# Design review: an antibody Fv against a putative signal transducing protein from Gudongella

The binder covers a largely hydrophobic, helical surface of its target, a putative signal transducing protein from Gudongella, along with a polar loop at the edge of that surface. The target sequence may represent a single domain.

Target: MDDKLELVALTEVENEFVLGIVTAILKDNGIPFIIKNKGSGGYMRIVTGSSPYGSSIMVEKSMLERARELITPLIEE

Starting Fv: VH: QVQLVQSGSELKKPGASVKVSCKASGYIFTDSVLHWVRQAPGQGLEWMGWIIPKTGKTTYADDFKGRFVFSLDTSVSTAYLQISSLKAEDTAVYYCARDNLKKLTFPYWGQGTLVTVSS VL: DIVMTQSPLSLPVTPGEPASISCKSSQSLLSEDQLIKSLAWYLQKPGQSPQLLIYWGSNRASGVPDRFSGSGSGTDFTLKISRVEAEDVGVYYCKQTNGMVAFGQGTKLEIK

Predicted structure:
Amino acid sequence: MDDKLELVALTEVENEFVLGIVTAILKDNGIPFIIKNKGSGGYMRIVTGSSPYGSSIMVEKSMLERARELITPLIEE
Amino acid sequence: QVQLVQSGSELKKPGASVKVSCKASGYIFTDSVLHWVRQAPGQGLEWMGWIIPKTGKTTYADDFKGRFVFSLDTSVSTAYLQISSLKAEDTAVYYCARDNLKKLTFPYWGQGTLVTVSS
Amino acid sequence: DIVMTQSPLSLPVTPGEPASISCKSSQSLLSEDQLIKSLAWYLQKPGQSPQLLIYWGSNRASGVPDRFSGSGSGTDFTLKISRVEAEDVGVYYCKQTNGMVAFGQGTKLEIK
């Protein structure tokens, strides 16, 4: 049996402001995440402003629906 | 309909404290981020920072780190701005605003609270 | 932090004439897909709270007349009013929302 951690995309963000809010909520709720920068094949944080390639916030698959319940009301209509 | 109703105007002396309230209605209070914005008389809008009702986490713009404290009472869907050690230059209208994170806008604003600091 | 610089700061206009307001950001506001997503415009009429006019650089908010239009080129943004009406009087602000939020200084539009 394969016990590998399965990471899935929770949301895509191109904006550092939104990234900060989403990650603060996930951290406060104990939902582990990683930030994967699109276009470079890994995590990267742009220190000079918004990322030109955007970022994917990745969570473990079993946490996805809980993470969506917390985030979706904030980032969708 | 979304509403943000702020507390009434305040007249204070230097060195006092003030607490401005912003009561939200017409939406689920924890489904938003709230912002505070200052406008000194005859001046432009200054973003002060945000608070996340879902977590209580805050961020302050650099000029507002210190005497300015954001807080919440989620049981009454109310956000607060407290200003301590008031100075004359704190005289301003203080707005709360609810964001829309998808559009990156402030579509809803409170009516503003005038705080006047004079001796 | 991104600084927003508006010009002019005061804009007297004859009714029925066009008006143009400029806003410049200290850093590009272009997204990965070459769109402006973090730039909005607000009008604050005398004695009122600010109201949203334009989001994403060029999209009119609900109820905003089509005489208002926005455009931009990454760091240079323009709000145009094709024919100024008396009800357009007030202070116009651009706002960016990348990391920290910043407003421009405001442009006071008035009837001359």
């Amino acid at each position: 049996m394969d016990d590998k951690l399965e990471l899935v995309a929770l949301t895509e963000v191109e904006n550092e402001f939104v990234l900060g809010i989403v990650t603060a909520i996930l951290k406060d709720n104990g939902i582990p995440f990683i930030i994967k920068n699109k276009g470079s094949g890994g995590y990267m944080r742009i220190v000079t402003g918004s990322s030109p390639y955007g970022s994917s916030i990745m969570v473990e698959k079993s946490m996805l629906e809980r993470a969506r319940e917390l985030i979706t009301p904030l980032i969708e209509e | 309909q979304v509403q943000l109703v702020q507390s009434g105007s305040e007249l204070k002396k230097p060195g006092a404290s003030v607490k401005v309230s912003c009561k939200a209605s017409g939406y689920i209070f924890t489904d938003s981020v709230l912002h505070w914005v200052r406008q000194a008389p005859g001046q432009g809008l200054e973003w002060m920072g945000w608070i996340i009702p879902k977590t209580g986490k805050t961020t302050y713009a650099d000029d507002f780190k210190g005497r300015f404290v954001f807080s919440l009472d989620t049981s009454v869907s109310t956000a607060y701005l407290q200003i301590s050690s008031l100075k004359a230059e704190d005289t301003a209208v203080y707005y709360c605003a609810r964001d829309n994170l998808k559009k990156l806008t402030f579509p809803y604003w409170g009516q503003g609270t005038l705080v006047t600091v004079s001796s | 932090d991104i600084v927003m610089t508006q010009s002019p700061l005061s804009l007297p206009v004859t009714p029925g004439e066009p008006a143009s307001i400029s806003c410049k950001s200290s850093q590009s506001l272009l997204s990965e897909d070459q769109l402006i997503k973090s730039l909005a415009w607000y009008l604050q009429k005398p004695g009122q709270s600010p109201q949203l006019l334009i989001y994403w650089g060029s999209n009119r908010a609900s109820g905003v007349p089509d005489r208002f239009s926005g455009s931009g080129s990454g760091t240079d943004f323009t709000l145009k009013i094709s024919r100024v009406e008396a009800e357009d009087v007030g202070v116009y602000y651009c706002k960016q929302t990348n990391g920290m939020v910043a407003f421009g200084q405001g442009t006071k539009l008035e009837i001359k």

Every structure and outcome here comes from prediction, and none from a binding experiment. Numbering is sequential along each chain, with binder residues marked heavy or light.

At the start, the heavy chain covers target Phe17, Ile21 and Ile25 and reaches target Leu70, Pro73, Leu74 and Ile75. The light chain also touches target Phe17 and makes polar contacts with target Glu14 and Asn15.

## Threonine in place of heavy Val33, valine in place of heavy Ile52

This design scores below the starting Fv, the first incumbent. Heavy Val33 in CDR-H1 rests on target Ile21, and heavy Ile52 in CDR-H2 spans target Ile21 and Ile25. The variant has no reliable pose. Added polarity or lost bulk may weaken this hydrophobic contact, but the two mutations cannot be separated.

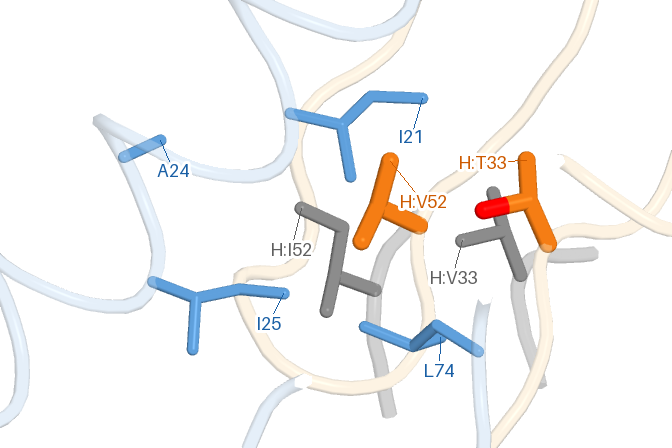
Threonine in place of heavy Val33 and valine in place of heavy Ile52, with old side chains gray, new ones orange, and target Ile21, Ala24, Ile25 and Leu74 blue. Only one of the repeated predictions is pictured each time, with dashes for its possible hydrogen bonds; a bond that most other predictions lack is treated as absent in the text.

## Phenylalanine in place of heavy Leu104

Predicted affinity falls sharply with this CDR-H3 mutation. The leucine lies against target Asn15, where a rigid ring may be harder to accommodate, although the new complex is too uncertain to confirm that.

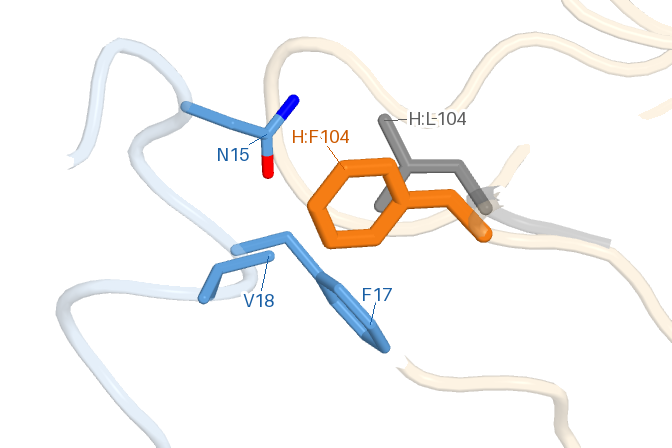
Phenylalanine in place of heavy Leu104, overlaid on the earlier design's pose beside target Asn15, Phe17 and Val18.

## Serine in place of heavy Thr55

Serine in CDR-H2 scores level with the incumbent and is not kept. Like threonine, it touches target Ile25 and Asp28, so the missing methyl seems dispensable. Heavy Lys54 gains a hydrogen bond to the backbone of target Leu70, and heavy Lys57 reaches target Ala24, without net benefit.

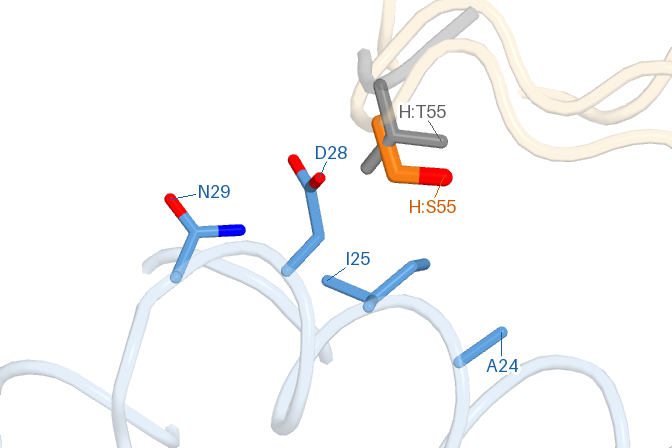
Serine in place of heavy Thr55, with target Ala24, Ile25, Asp28 and Asn29.

## Phenylalanine in place of heavy Leu101

This CDR-H3 mutation is expected to hurt badly. The leucine nestles among target Phe17, Ile21, Leu74 and Ile75, whereas the variant cannot be placed with confidence. Both side chains are hydrophobic, so size or shape is the likelier problem.

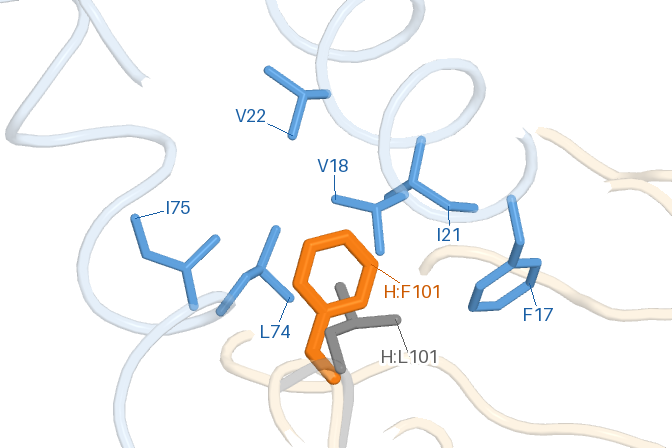
Phenylalanine in place of heavy Leu101, with target Phe17, Ile21, Leu74 and Ile75.

## Methionine in place of light Leu39

Methionine in CDR-L1 outperforms the starting leucine in silico, and this design becomes the incumbent. Neither residue holds a steady contact with the target, which suggests an indirect effect through loop shape.

Light Gln34 gains a hydrogen bond to the backbone of target Glu14 and a contact with target Pro52, while heavy Lys54 reaches target Leu74. Light Glu32 no longer sits near target Glu14, possibly easing repulsion. It also loses target Tyr53, and light Val101 loses target Phe17.

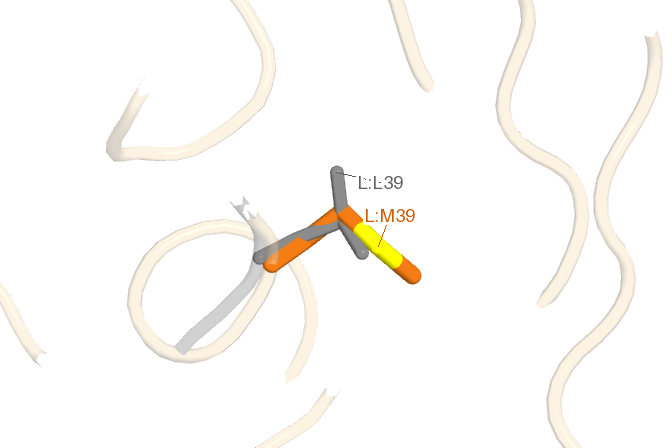
Methionine in place of light Leu39, with no target residue near enough to draw.

## Valine in place of light Lys37, aspartate in place of light Asn98

The pair scores far below the incumbent. Beforehand, light Lys37 in CDR-L1 only grazes target Glu14, its salt-bridge partner in the starting Fv, and light Asn98 in CDR-L3 hydrogen bonds to the backbone of target Glu16. No dependable pose emerges afterward. Removing a positive charge and adding a negative one plausibly suits this acidic edge poorly.

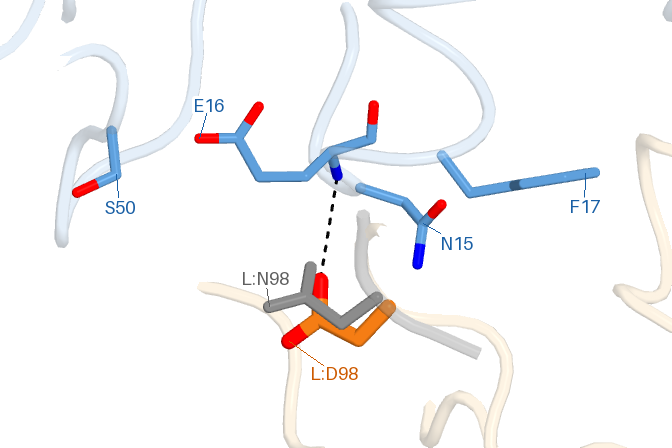
Aspartate in place of light Asn98, with target Asn15, Glu16, Phe17 and Ser50.

## Isoleucine in place of heavy Thr55, lysine in place of light Gly99

Predicted affinity rises, and both mutations are carried forward. Heavy Ile55 keeps the contacts with target Ile25 and Asp28 and adds target Ala24. In CDR-L3, light Gly99 only brushes target Glu16 and Phe17, whereas lysine lies against that glutamate.

Wider hydrophobic coverage and complementary charge could each contribute, so neither takes sole credit. The gain comes even though light Gln34 loses target Pro52 and light Asn98 loses its hydrogen bond to target Glu16.

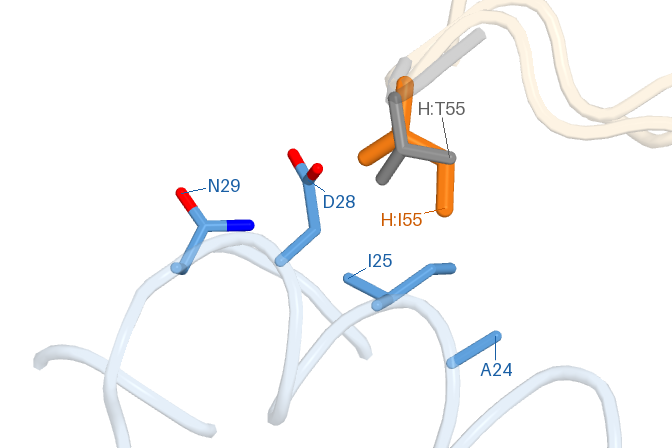
Isoleucine in place of heavy Thr55, with target Ala24, Ile25, Asp28 and Asn29.

## Isoleucine in place of light Met100

This CDR-L3 mutation is expected to help and joins the incumbent. Neither side chain consistently touches the target. Elsewhere, light Gln34 regains target Pro52 and adds a hydrogen bond to the backbone of target Ser51. The stiffer, branched isoleucine may help settle the light-chain loops.

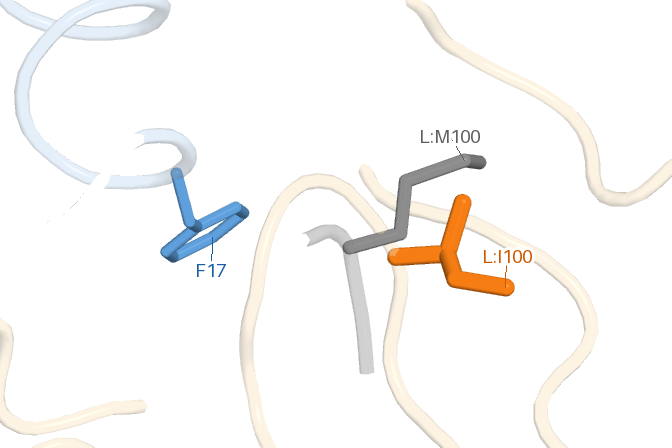
Isoleucine in place of light Met100, with target Phe17.

## Aspartate in place of light Leu29

Predicted affinity hardly moves, and the incumbent stands. This CDR-L1 position makes no lasting target contact with either residue, which may explain why it tolerates so different a side chain.

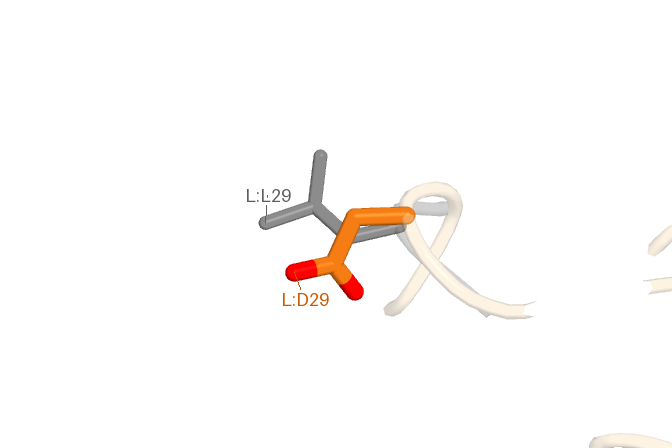
Aspartate in place of light Leu29, with no target residue within drawing range.

## Glutamate in place of light Leu30

The design roughly ties with the incumbent and is set aside. The CDR-L1 leucine skims target Ser50. Glutamate hydrogen bonds to that serine but also brings negative charge near target Glu16, so the two effects may cancel.

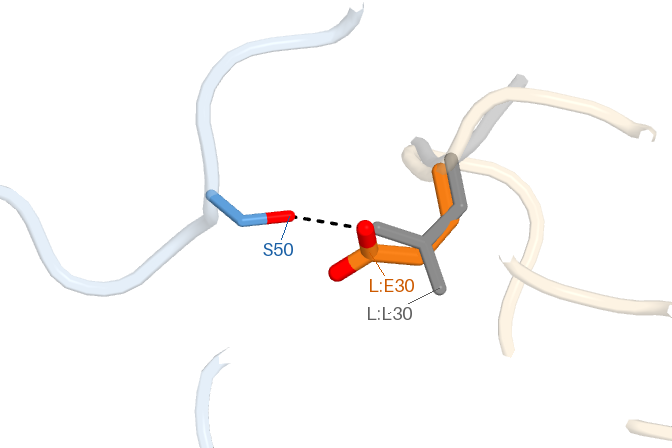
Glutamate in place of light Leu30, with target Ser50.

## Serine in place of light Asp33

Serine at this CDR-L1 position is expected to make little difference and is not adopted. It replaces a like-charge approach to target Glu14 with a hydrogen bond, and light Leu29 picks up target Thr48. These changes look favorable, so the contacts do not explain the flat result.

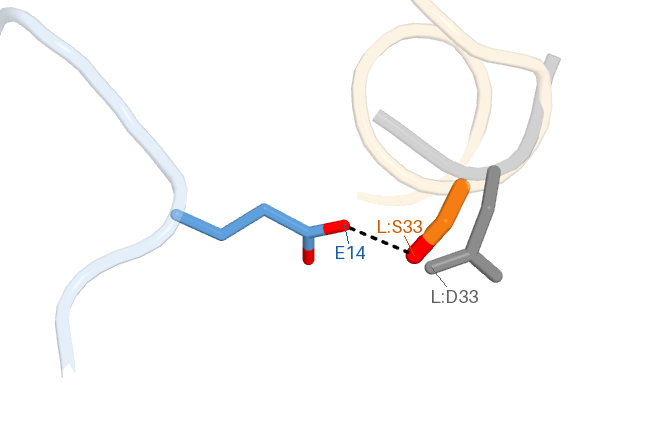
Serine in place of light Asp33, with target Glu14.

## Aspartate in place of light Asn98

On its own, this mutation scores about even with the incumbent, which stays. The asparagine now makes only glancing contact with target Asn15 and Glu16. Aspartate forms a backbone-to-backbone hydrogen bond with target Phe17, an interaction that needs no particular side chain. This points to valine in place of light Lys37 as the likelier cause of the earlier pair's drop, though the background has since changed.

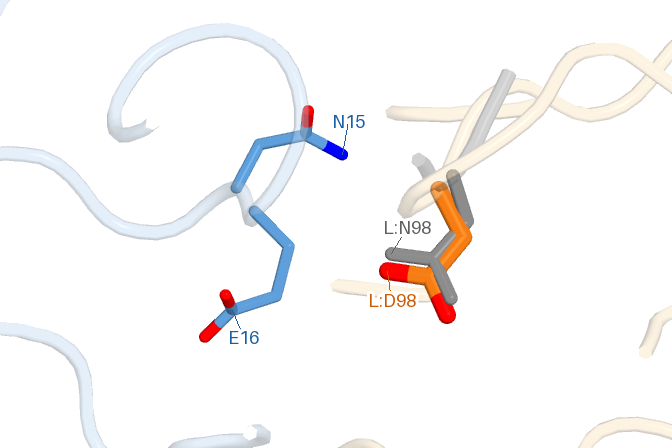
Aspartate in place of light Asn98, with target Asn15 and Glu16.

## Methionine in place of heavy Asp99, threonine in place of light Asn98

Together these leave predicted affinity essentially unchanged, and neither is kept. Light Thr98 makes the same backbone bond to target Phe17 as aspartate does. In CDR-H3, heavy Met99 turns a marginal contact with target Phe17 into a full one, but heavy Leu101 loses that residue. One hydrophobic contact may simply replace another.

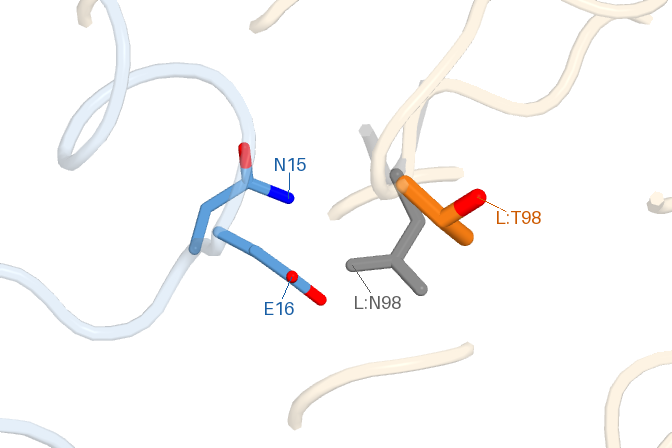
Threonine in place of light Asn98, with target Asn15 and Glu16.

## Tryptophan in place of heavy Ile52

In silico, tryptophan underperforms the incumbent by a wide margin. It keeps target Ile25 but trades target Ile21 for Leu74, while heavy Lys54 loses target Ile25, Leu70 and Leu74. The bulky indole probably displaces its CDR-H2 neighbor from the helical surface.

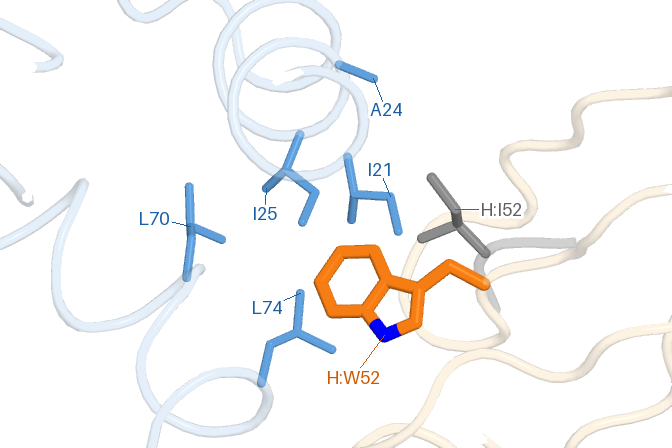
Tryptophan in place of heavy Ile52, with target Ile21, Ile25, Leu70 and Leu74.

## Phenylalanine in place of heavy Leu104, on the updated incumbent

The mutation scores below this incumbent too, though less steeply than before, and leucine stays. The ring keeps target Asn15 and adds target Val18, and light Gln34 gains a hydrogen bond to the backbone of target Pro52. These added contacts do not account for the decline, and a poor steric fit remains only a possibility.

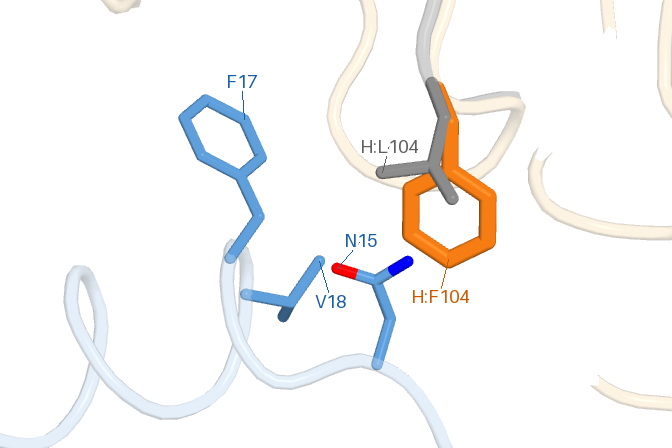
Phenylalanine in place of heavy Leu104, with target Asn15, Phe17 and Val18.

## The mutations carried forward

The best design combines isoleucine in place of heavy Thr55, methionine in place of light Leu39, lysine in place of light Gly99 and isoleucine in place of light Met100. It scores far above the starting Fv, and its interface is predicted with moderate confidence.

Final Fv: VH: QVQLVQSGSELKKPGASVKVSCKASGYIFTDSVLHWVRQAPGQGLEWMGWIIPKIGKTTYADDFKGRFVFSLDTSVSTAYLQISSLKAEDTAVYYCARDNLKKLTFPYWGQGTLVTVSS VL: DIVMTQSPLSLPVTPGEPASISCKSSQSLLSEDQLIKSMAWYLQKPGQSPQLLIYWGSNRASGVPDRFSGSGSGTDFTLKISRVEAEDVGVYYCKQTNKIVAFGQGTKLEIK

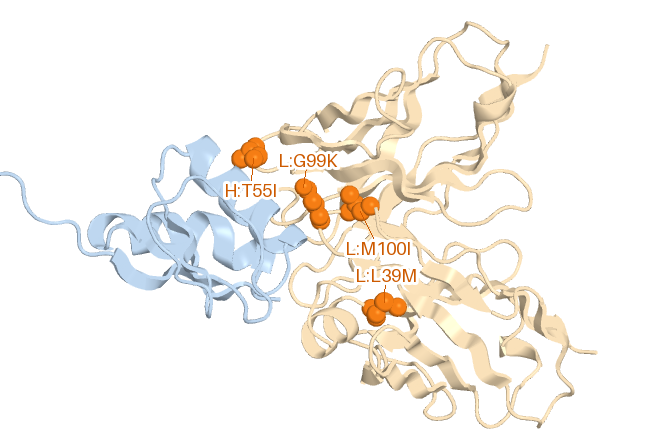
The whole final complex, with the target pale blue, the binder pale orange and side chains that differ from the start as orange spheres.

## What the predictions favor

The predictions favor a closely fitted hydrophobic center. Heavy Val33, His35, Trp50, Ile52 and Leu101 cover target Phe17, Ile21 and Ile25, while heavy Lys54 extends to target Leu70 and Leu74. Medium-sized aliphatic side chains are preferred at heavy positions 52, 101 and 104.

Along the acidic edge, the favored arrangement has light Lys37 in a salt bridge with target Glu14, with hydrogen bonds from light Gln34 and the backbone of light Thr97. Light Lys99 by target Glu16 and heavy Ile55 by target Ala24 are supported only as a pair. Light Met39 and Ile100 appear to help indirectly, and light positions 29, 30, 33 and 98 each accept substitution without gain.

The predictions argue against larger aromatics at heavy positions 52, 101 and 104, against making heavy Val33 polar while shortening heavy Ile52, and against removing light Lys37 while adding negative charge nearby.